Target, a DUF3168 domain-containing protein from Winkia (possibly one domain of it): MRPGGTAKDLQETLARLLADAAVAEYAEQYDQLSLPPVFFNRFPPKPDTAILITVYDRLPVRNPNLEGCRVWKVQARCRARVSAAPLAEAVEDALVGDQKAPNIAHVSEPTRLPLGPDQTGRDELSLNFTIVTNH
Starting binder, a nanobody (VHH) of 116 residues: EVQLVESGGGLVQAGGSLRLFCAASGFTVSSYTMAWLRQAPGKRREWVALIYTSGIILYADSVKDRFTISRDNAKNTVSLQMNSLKPEDTAIYFCARLPSRDDRLWGQGTQVTVSS

Modelled complex:
């Protein structure tokens, strides 16, 4: 088994953390939505209010205290018609901290990056996290 | 035992207002994400207002600025103030404790009918 898991494993773990915290909904296929859904790869056209999780980098580990760990750069893009800021706050509250899941040692305070409106006028805000996983 | 009971529905003319109430027992409403959802005839059930444990609130676009969700921790209730009602708001309204994969985490619903 690979130490620290894969990028796909990390994306799914984060989606399940959001679902367990009742901030978002995560399923392989969405039928009826009670919460904003989580997607990977790209946003679909609908629904307007949604979260997109992307693992976009893995950093080399030089610290011996982090032996057996992986360090990841992860983006949670929050989308909403008027303002993504409330959803982004809820996402941050659910993810930041230590020992959030068995294989996640630490999720950093994120950098917030307003992305401005998309082509249909929806607001987007990026939360960029550094995440440490272990095995 | 977990139970949610909705009330306050009824018939109202377009432009009018209604206030829905959700009484919870068996748990504390402030400890969970609470939602109002609705289902119109022939339509899928959709969330219209959410209140997270932190107090952060989200609204569906179709109801923003017209509906207000609130939580009364002393009475263990969640309410939905609905103003400027439109015929397209006609639906059965449900209160839910989220995540709600268990049917016991939904109320029975209260009918809201908005006449033109």
């Amino acid at each position: 088994m690979r130490p620290g898991g894969t990028a796909k494993d990390l994306q799914e773990t984060l989606a399940r953390l959001l679902a367990d915290a009742a901030v978002a909904e995560y399923a392989e296929q969405y039928d009826q939505l009670s919460l904003p859904p989580v997607f990977f790869n790209r946003f679909p056209p609908k629904p307007d209010t949604a979260i997109l999780i992307t693992v976009y980098d893995r950093l080399p580990v030089r610290n011996p205290n982090l032996e057996g760990c992986r360090v990841w750069k992860v983006q949670a893009r929050c989308r909403a018609r008027v303002s993504a800021a409330p959803l982004a706050e809820a996402v941050e509250d659910a993810l930041v901290g230590d020992q959030k899941a068995p294989n996640i040692a630490h999720v950093s305070e994120p950098t917030r990056l307003p992305l401005g409106p998309d082509q249909t006028g929806r607001d987007e805000l990026s939360l960029n996290f550094t995440i440490v996983t272990n095995h | 035992e977990v139970q949610l009971v909705e009330s306050g529905g009824g018939l109202v003319q377009a432009g009018g207002s209604l206030r829905l109430f959700c009484a919870a027992s068996g748990f504390t409403v402030s400890s969970y994400t609470m939602a109002w959802l609705r289902q119109a005839p022939g339509k899928r059930r959709e969330w219209v207002a959410l209140i997270y444990t932190s107090g952060i609130i989200l609204y569906a676009d179709s109801v923003k600025d017209r509906f207000t969700i609130s939580r009364d921790n002393a009475k263990n209730t969640v309410s939905l103030q609905m103003n400027s009602l439109k015929p397209e708001d006609t639906a059965i309204y449900f209160c839910a404790r989220l995540p709600s994969r268990d049917d016991r985490l939904w109320g029975q619903g209260t009918q809201v009918t908005v006449s033109s």

Residues were numbered sequentially along each chain, not by an antibody scheme. All structures and binding outcomes here were computed by a model; none was measured.

The starting nanobody was modelled against a largely nonpolar patch of the target. At its center lay the loop residues Ser34, Leu35 and Pro36, which met Trp47 of the binder's framework, Leu50 of CDR2 and Leu98 of CDR3. To one side, the target's Ala22 and Val23 met Thr33 of CDR1 and Tyr52 of CDR2, each of which also hydrogen-bonded to the target's backbone. To another, the target's Pro86, Leu87, Glu89 and Ala90 lay against Ile56 and Leu58 of CDR2. Charge framed the patch: the binder's Arg44 paired with the target's Asp31, and the binder's Asp61 with the target's Arg81.

The first step tested Ile57Lys in CDR2. Against the starting design, this substitution was predicted to leave the binder a poorer one, so the start remained the current lead. Ile57 had only grazed the target's Pro86, and Lys57 did the same, but neighboring Leu58 lost its packing on Pro86. A charged side chain probably gained little beside a nonpolar proline.

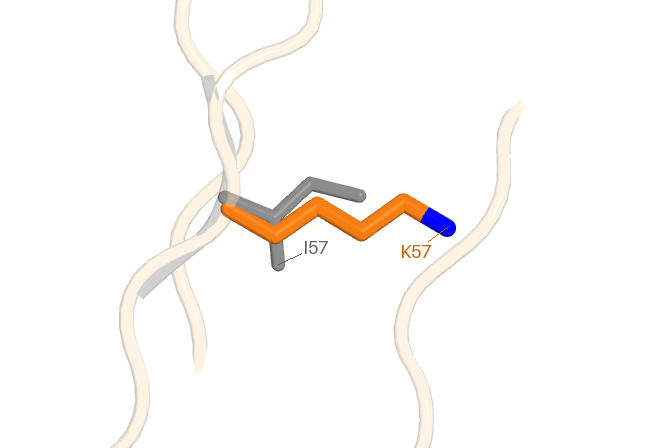
Close-up of Ile57Lys, with the old side chain in gray and the new one in orange; the target would be blue, but none of its residues is close enough to be drawn. Throughout, dashed lines are the polar contacts of just the one model drawn; a bond that most other predictions lack is treated as absent in the text.

The next step tested Leu98Ala in CDR3. What it did to predicted binding was weaken it, by a large margin, and it was not carried forward. Leu98 had packed on the target's Ser34 and Leu35; with Ala98 the model no longer placed the binder with confidence. Alanine was probably too small to fill the space leucine had occupied.

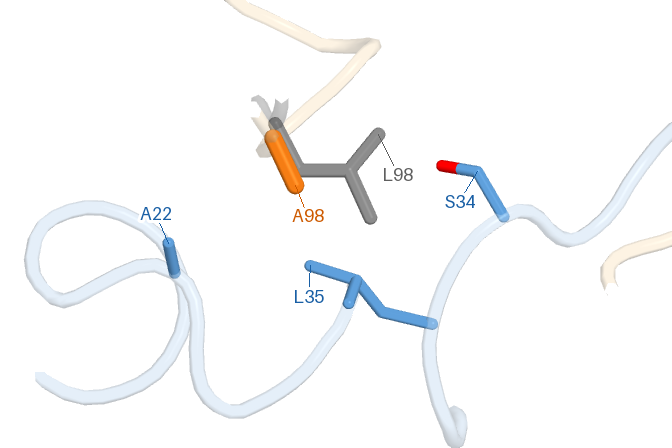
Close-up of Leu98Ala, with the target's Ala22, Ser34 and Leu35.

Thr33Asn, in CDR1, followed. For predicted binding to the target, this substitution was very harmful, and the current lead stood. Thr33 had hydrogen-bonded through its side chain to the backbone of the target's Ala22 and packed on that same residue. No reliable interface was modelled with Asn33. Asparagine is polar but lacks threonine's methyl group, which may have mattered against alanine.

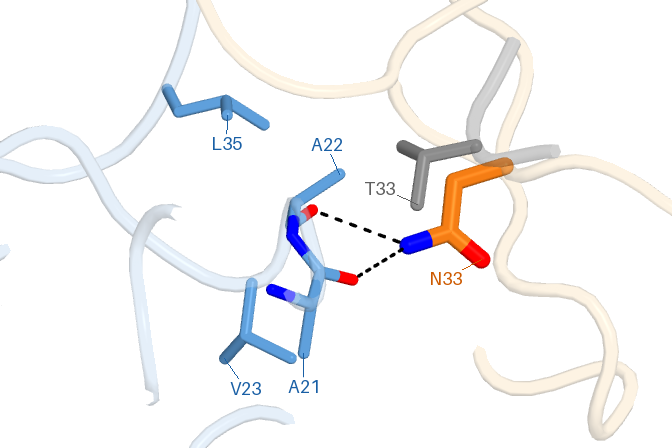
Close-up of Thr33Asn, with the target's Ala21, Ala22, Val23 and Leu35.

Leu50Ala, in CDR2, came next. Here is what the model expected of it: lower affinity, by a plain margin, so the lead was kept. Leu50 had packed on the target's Leu35 and Pro36, whereas Ala50 only brushed Leu35. Trp47 picked up packing on Pro36, but the backbone hydrogen bond from the binder's Arg45 to the target's Gln32 was lost. The smaller side chain probably left the nonpolar contact underfilled.

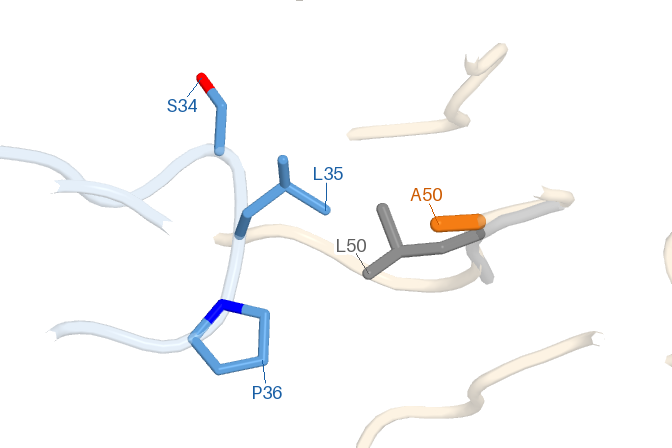
Close-up of Leu50Ala, with the target's Ser34, Leu35 and Pro36.

Three CDR2 substitutions were then made together: Tyr52Ile, Ile56Trp and Leu58Val. Against the current lead, the trio was predicted to leave a much poorer binder, and it was dropped. Tyr52 had hydrogen-bonded to the backbone of the target's Val23 and packed on Val23 and Ala90; Ile56 had packed on Pro86, Glu89 and Ala90, and Leu58 on Pro86 and Leu87. None of these contacts could be modelled reliably afterward. Isoleucine cannot replace the tyrosine hydroxyl's hydrogen bond, but the step could not apportion blame among the three.

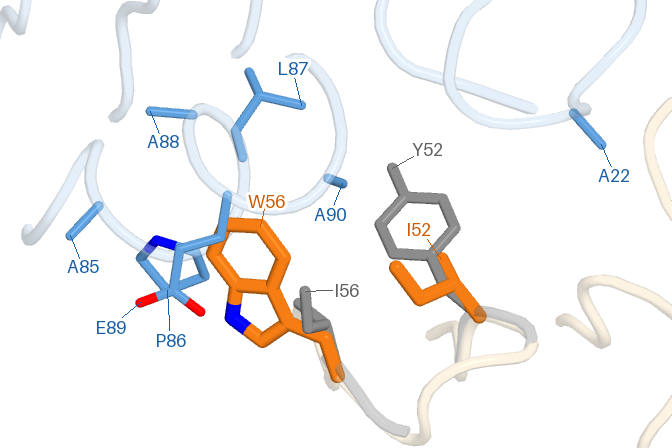
Close-up of Ile56Trp and Tyr52Ile, laid onto the earlier design's pose, with the target's Ala22, Ala85, Pro86, Leu87, Ala88, Glu89 and Ala90.

The next step returned to position 50 with Leu50Val. What this substitution did to predicted binding was strengthen it, plainly, and it became the current lead. Val50 kept the packing on the target's Leu35 but gave up that on Pro36, which Leu58 took over. Valine is smaller than leucine yet still nonpolar, and its branched shape may have suited this spot better.

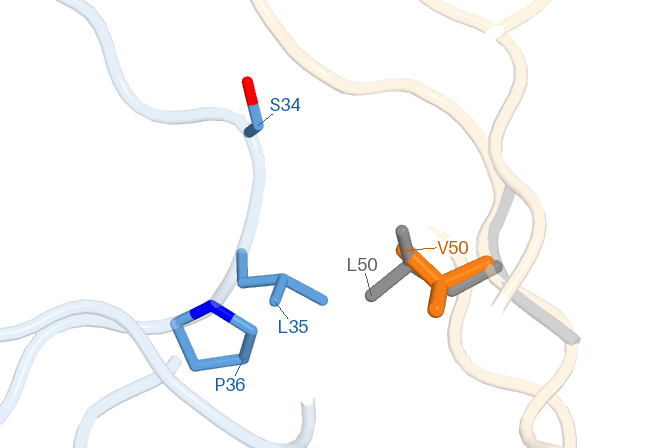
Close-up of Leu50Val, with the target's Ser34, Leu35 and Pro36.

Val50Ile was tried on that lead. For predicted binding, it was inconsequential: the two designs ranked about the same, and Val50 was retained. Ile50 packed on the target's Leu35 just as Val50 had. Both side chains are nonpolar and branched next to the backbone, which probably explains why they were interchangeable.

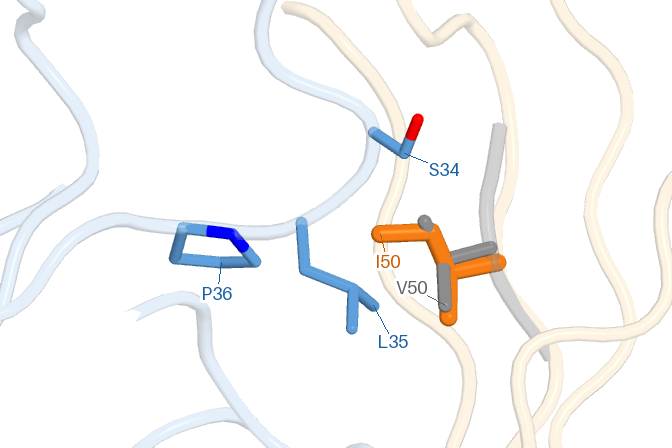
Close-up of Val50Ile, with the target's Ser34, Leu35 and Pro36.

Next, Ile56Leu and Leu58Pro in CDR2 were combined with Ser100Gly in CDR3. Here is what the model expected of the combination: much lower affinity, so the lead did not change. Ile56 had packed on the target's Pro86, Glu89 and Ala90, and Leu58 on Pro36, Pro86 and Leu87, while Ser100 had only skimmed Ser34. The model found no dependable placement for the new design. Proline restricts the backbone and may have disturbed CDR2, though the three effects were not separated.

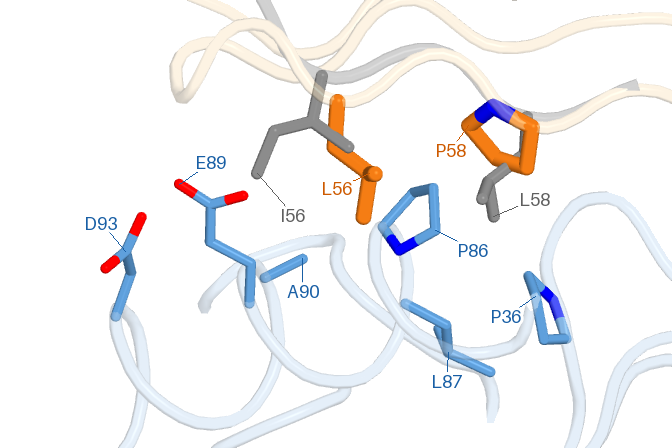
Close-up of Ile56Leu and Leu58Pro, laid onto the earlier design's pose, with the target's Pro36, Pro86, Leu87, Glu89, Ala90 and Asp93.

The following step joined Ile57Leu in CDR2 to Leu98Tyr and Arg104Glu in CDR3. Against the current lead, the combination was predicted to leave a far poorer binder, and it was not adopted. Leu98 had packed on the target's Ser34 and Leu35, Ile57 had lightly touched Pro86, and Arg104 had no steady target contact. The interface could not be modelled with confidence afterward. Arg104Glu reversed a charge, but the contacts did not show which substitution was responsible.

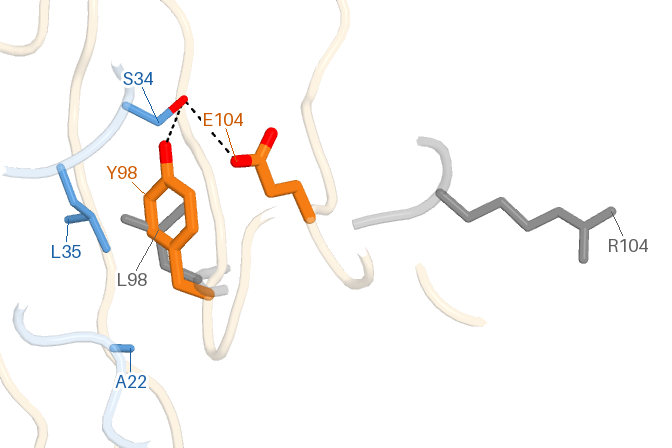
Close-up of Leu98Tyr and Arg104Glu, with the target's Ala22, Ser34 and Leu35.

Thr33Ser in CDR1, Leu58Ser in CDR2 and Leu98Ile in CDR3 were then tested together. What they did to predicted binding was weaken it severely, and the lead stayed in place. Before the change, Thr33 had bonded to and packed on the target's Ala22, Leu58 had packed on Pro36, Pro86 and Leu87, and Leu98 on Ser34 and Leu35. No trustworthy interface remained. Two of the substitutions removed nonpolar surface, a plausible but unisolated cause.

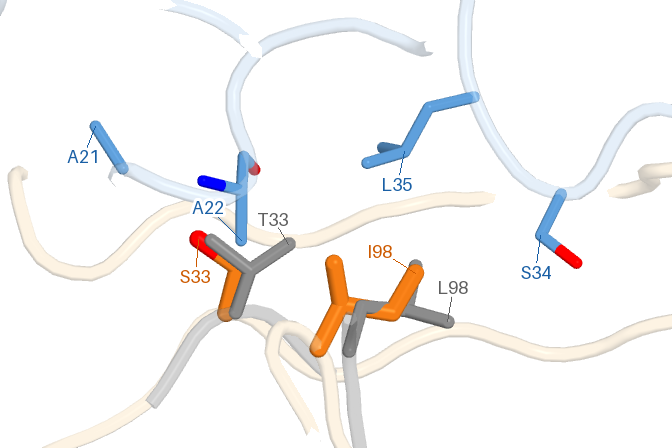
Close-up of Leu98Ile and Thr33Ser, laid onto the earlier design's pose, with the target's Ala21, Ala22, Ser34 and Leu35.

A single CDR3 substitution, Pro99Gly, came next. For predicted binding to the target, it was beneficial by a plain margin, and Gly99 entered the current lead. The contacts did not account for this: Pro99 had made only slight contact with the target's Ala19 and Ala22, and Gly99 did likewise. Glycine gives the backbone more freedom than proline, which may have let the loop settle more favorably.

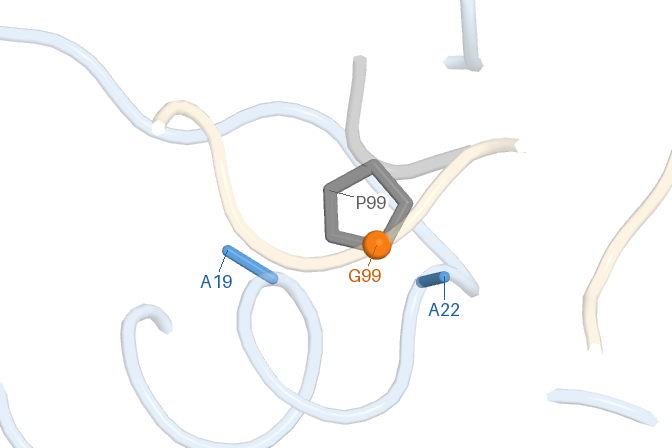
Close-up of Pro99Gly, with the target's Ala19 and Ala22.

Thr33Phe in CDR1, Ile57Val in CDR2 and Leu98Gln in CDR3 were introduced together on the new lead. Here is what the model expected: a large loss of affinity, so none was kept. Thr33 had hydrogen-bonded to the backbone of the target's Ala22, Ile57 had grazed Pro86, and Leu98 had packed on Ser34 and Leu35. Afterward the binder had no confidently predicted placement. Phenylalanine cannot make threonine's side-chain hydrogen bond, and glutamine put a polar group where leucine had packed, but their shares remained unknown.

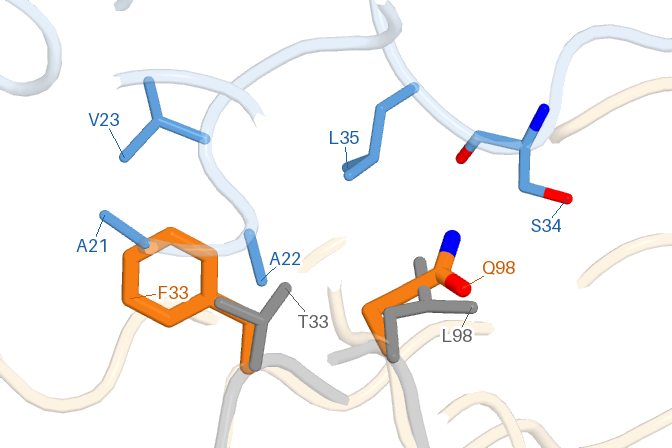
Close-up of Thr33Phe and Leu98Gln, laid onto the earlier design's pose, with the target's Ala21, Ala22, Val23, Ser34 and Leu35.

Leu98Val then tested position 98 alone. Against the current lead, it was predicted to leave a poorer binder, by a plain margin, and Leu98 was kept. Val98 still packed on the target's Leu35 but exchanged Ser34 for Ala22. The binder's Asp61 gained a salt bridge with the target's Arg81, while Arg45 lost its backbone hydrogen bond to Gln32. Valine's shorter side chain probably covered the Ser34 and Leu35 surface less well.

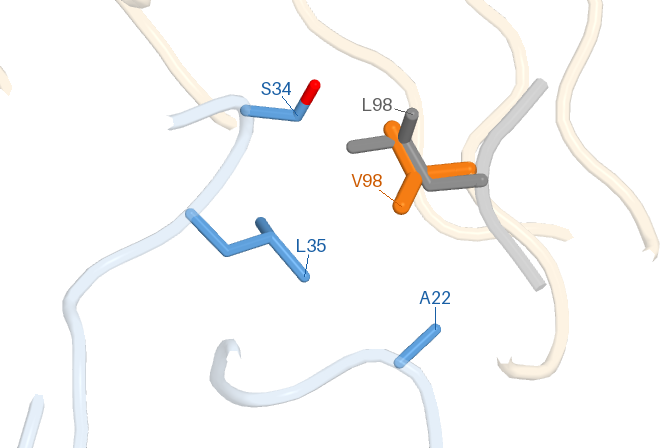
Close-up of Leu98Val, with the target's Ala22, Ser34 and Leu35.

The next step combined Ile56Gly in CDR2 with Leu98Tyr and Ser100Phe in CDR3. What the trio did to predicted binding was strengthen it, plainly, and all three were carried forward. Gly56 merely touched the target's Pro86, giving up Ile56's packing on Pro86, Glu89 and Ala90, and Leu58 no longer packed on Pro36. In CDR3, Tyr98 kept the packing on Ser34 and Leu35 and added a hydrogen bond to Ser34's backbone. Phe100 packed on Asp20, which Ser100 had scarcely met, and the binder's Arg101 gained packing and a backbone-to-backbone hydrogen bond there. The larger CDR3 side chains probably offset the loss in CDR2, though no substitution was tested alone.

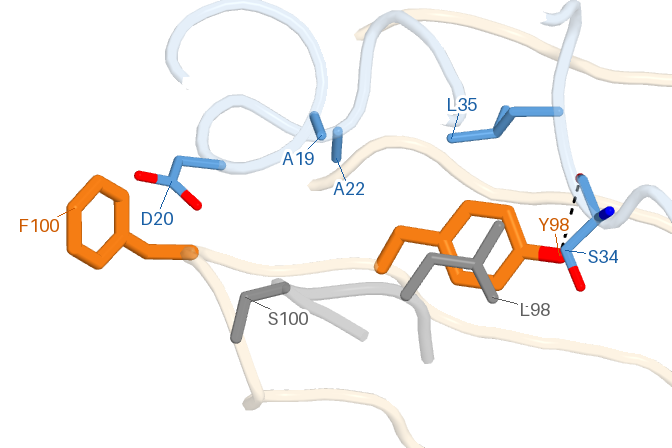
Close-up of Leu98Tyr and Ser100Phe, with the target's Ala19, Asp20, Ala22, Ser34 and Leu35.

Ile57Leu in CDR2 was then combined with Tyr98Phe and Gly99Ala in CDR3. For predicted binding, the set was very harmful, and the lead was left unaltered. Phe98 kept the packing on the target's Ser34 and Leu35 but lost the hydrogen bond to Ser34's backbone. Leu57 and Ala99 made the same faint contacts as their predecessors. The binder's Asp102 now sat near the target's Asp20, and this like-charge proximity may have contributed, though the contacts hardly explained so large a drop.

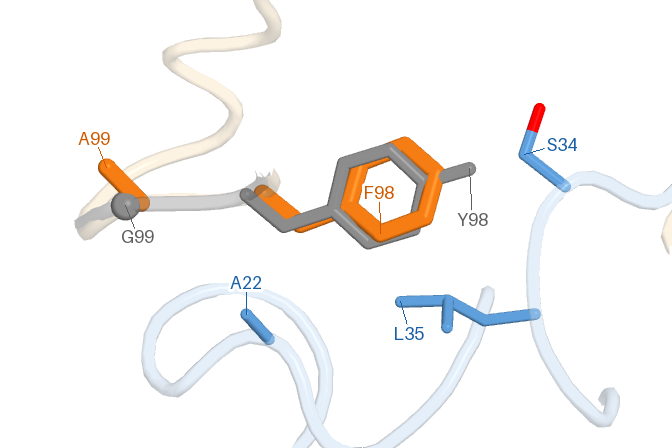
Close-up of Tyr98Phe and Gly99Ala, with the target's Ala22, Ser34 and Leu35.

Tyr59Thr in CDR2 was next joined to Tyr98Phe and Arg101Lys in CDR3. Here is what the model expected of this set: higher affinity, by a plain margin, making it the current lead. Thr59 touched the target's Thr49 as lightly as Tyr59 had. Phe98 again kept the packing on Ser34 and Leu35 without tyrosine's hydrogen bond. Lys101 retained the packing on Asp20 and the backbone-to-backbone hydrogen bond, but not arginine's salt bridge, and Lys64 lost its packing on Val82. The listed contacts showed losses and no gains, so the improvement went unexplained.

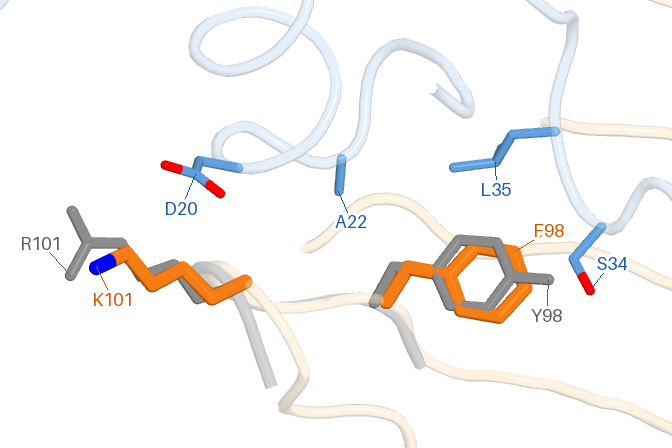
Close-up of Tyr98Phe and Arg101Lys, with the target's Asp20, Ala22, Ser34 and Leu35.

Leu58Phe and Thr59Ile in CDR2 were then paired with Arg104Asn in CDR3. Against the current lead, they were predicted to leave a far poorer binder and were set aside. Leu58 had packed on the target's Leu87, Thr59 had lightly met Thr49, and Arg104 had hydrogen-bonded to Ser34. The model gave no secure interface for the new design. Asparagine is shorter than arginine and uncharged, so it may not have reached Ser34, but the causes were not separated.

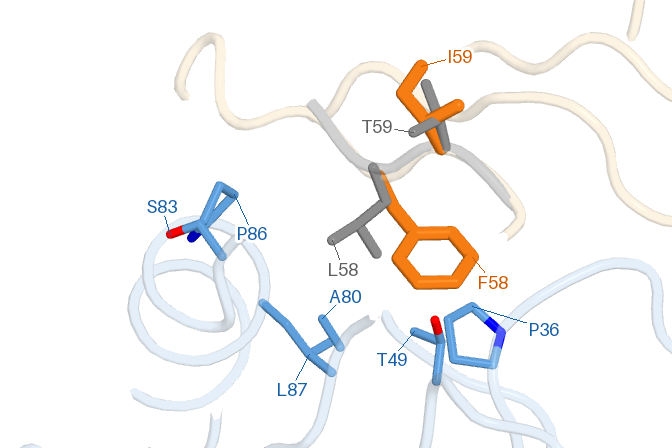
Close-up of Leu58Phe and Thr59Ile, laid onto the earlier design's pose, with the target's Pro36, Thr49, Ala80, Ser83, Pro86 and Leu87.

The last step tested Tyr52Val in CDR2. What it did to predicted binding was weaken it drastically, and Tyr52 was retained. Tyr52 had hydrogen-bonded to the backbone of the target's Val23 and packed on Val23 and Ala90; with Val52 no interface was predicted with confidence. Valine has neither the hydroxyl nor the aromatic ring, so it probably could not replace either contact.

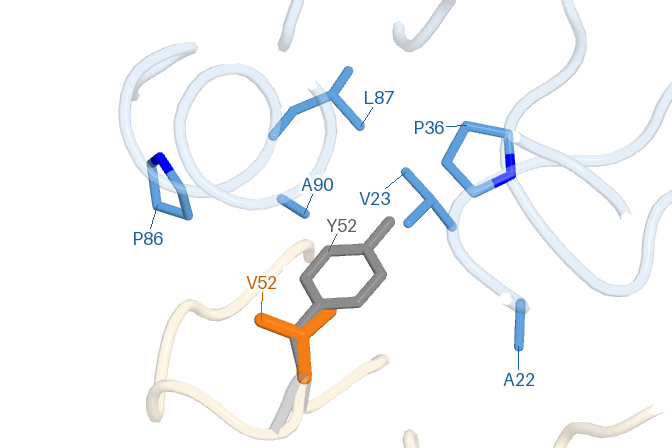
Close-up of Tyr52Val, laid onto the earlier design's pose, with the target's Ala22, Val23, Pro36, Pro86, Leu87 and Ala90.

The best design overall was therefore the one carrying Leu50Val, Ile56Gly, Tyr59Thr, Leu98Phe, Pro99Gly, Ser100Phe and Arg101Lys relative to the start. It was predicted to bind far better than the starting nanobody, with a confidently modelled interface.

Final design: EVQLVESGGGLVQAGGSLRLFCAASGFTVSSYTMAWLRQAPGKRREWVAVIYTSGGILTADSVKDRFTISRDNAKNTVSLQMNSLKPEDTAIYFCARFGFKDDRLWGQGTQVTVSS

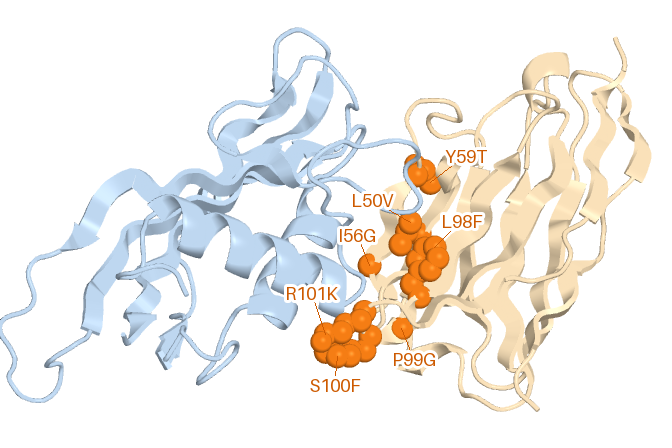
The whole final complex, with the target in pale blue, the binder in pale orange, and the side chains that differ from the start as orange spheres.

Taken together, the predictions favored a binder that covered the target's Ser34 and Leu35 with nonpolar side chains and anchored itself at Ala22 and Val23. Position 98 favored a large nonpolar or aromatic side chain: alanine and valine were each worse alone, while tyrosine and phenylalanine appeared in improved designs, though also in failed combinations. Position 50 favored valine or isoleucine over leucine, and alanine least. Tyr52 was best kept for its ring and hydroxyl, and Thr33 for its small side chain carrying both a hydroxyl and a methyl. Leu58 was also best left alone, although its replacements were only tested in company.

Elsewhere the evidence was looser. Gly99 was favored over proline. Phe100 and Lys101, both against the target's Asp20, belonged to improved sets but were never isolated. Position 56 did not need a bulky side chain, since glycine was accepted in an improved design. Lysine at position 57 was unfavorable, and Arg104 was prudent to keep, as both designs that replaced it fared much worse. The main things to avoid were shrinking the side chain at position 98, losing the hydrogen-bonding side chains at 33 and 52, and assuming that a contact list explains every gain.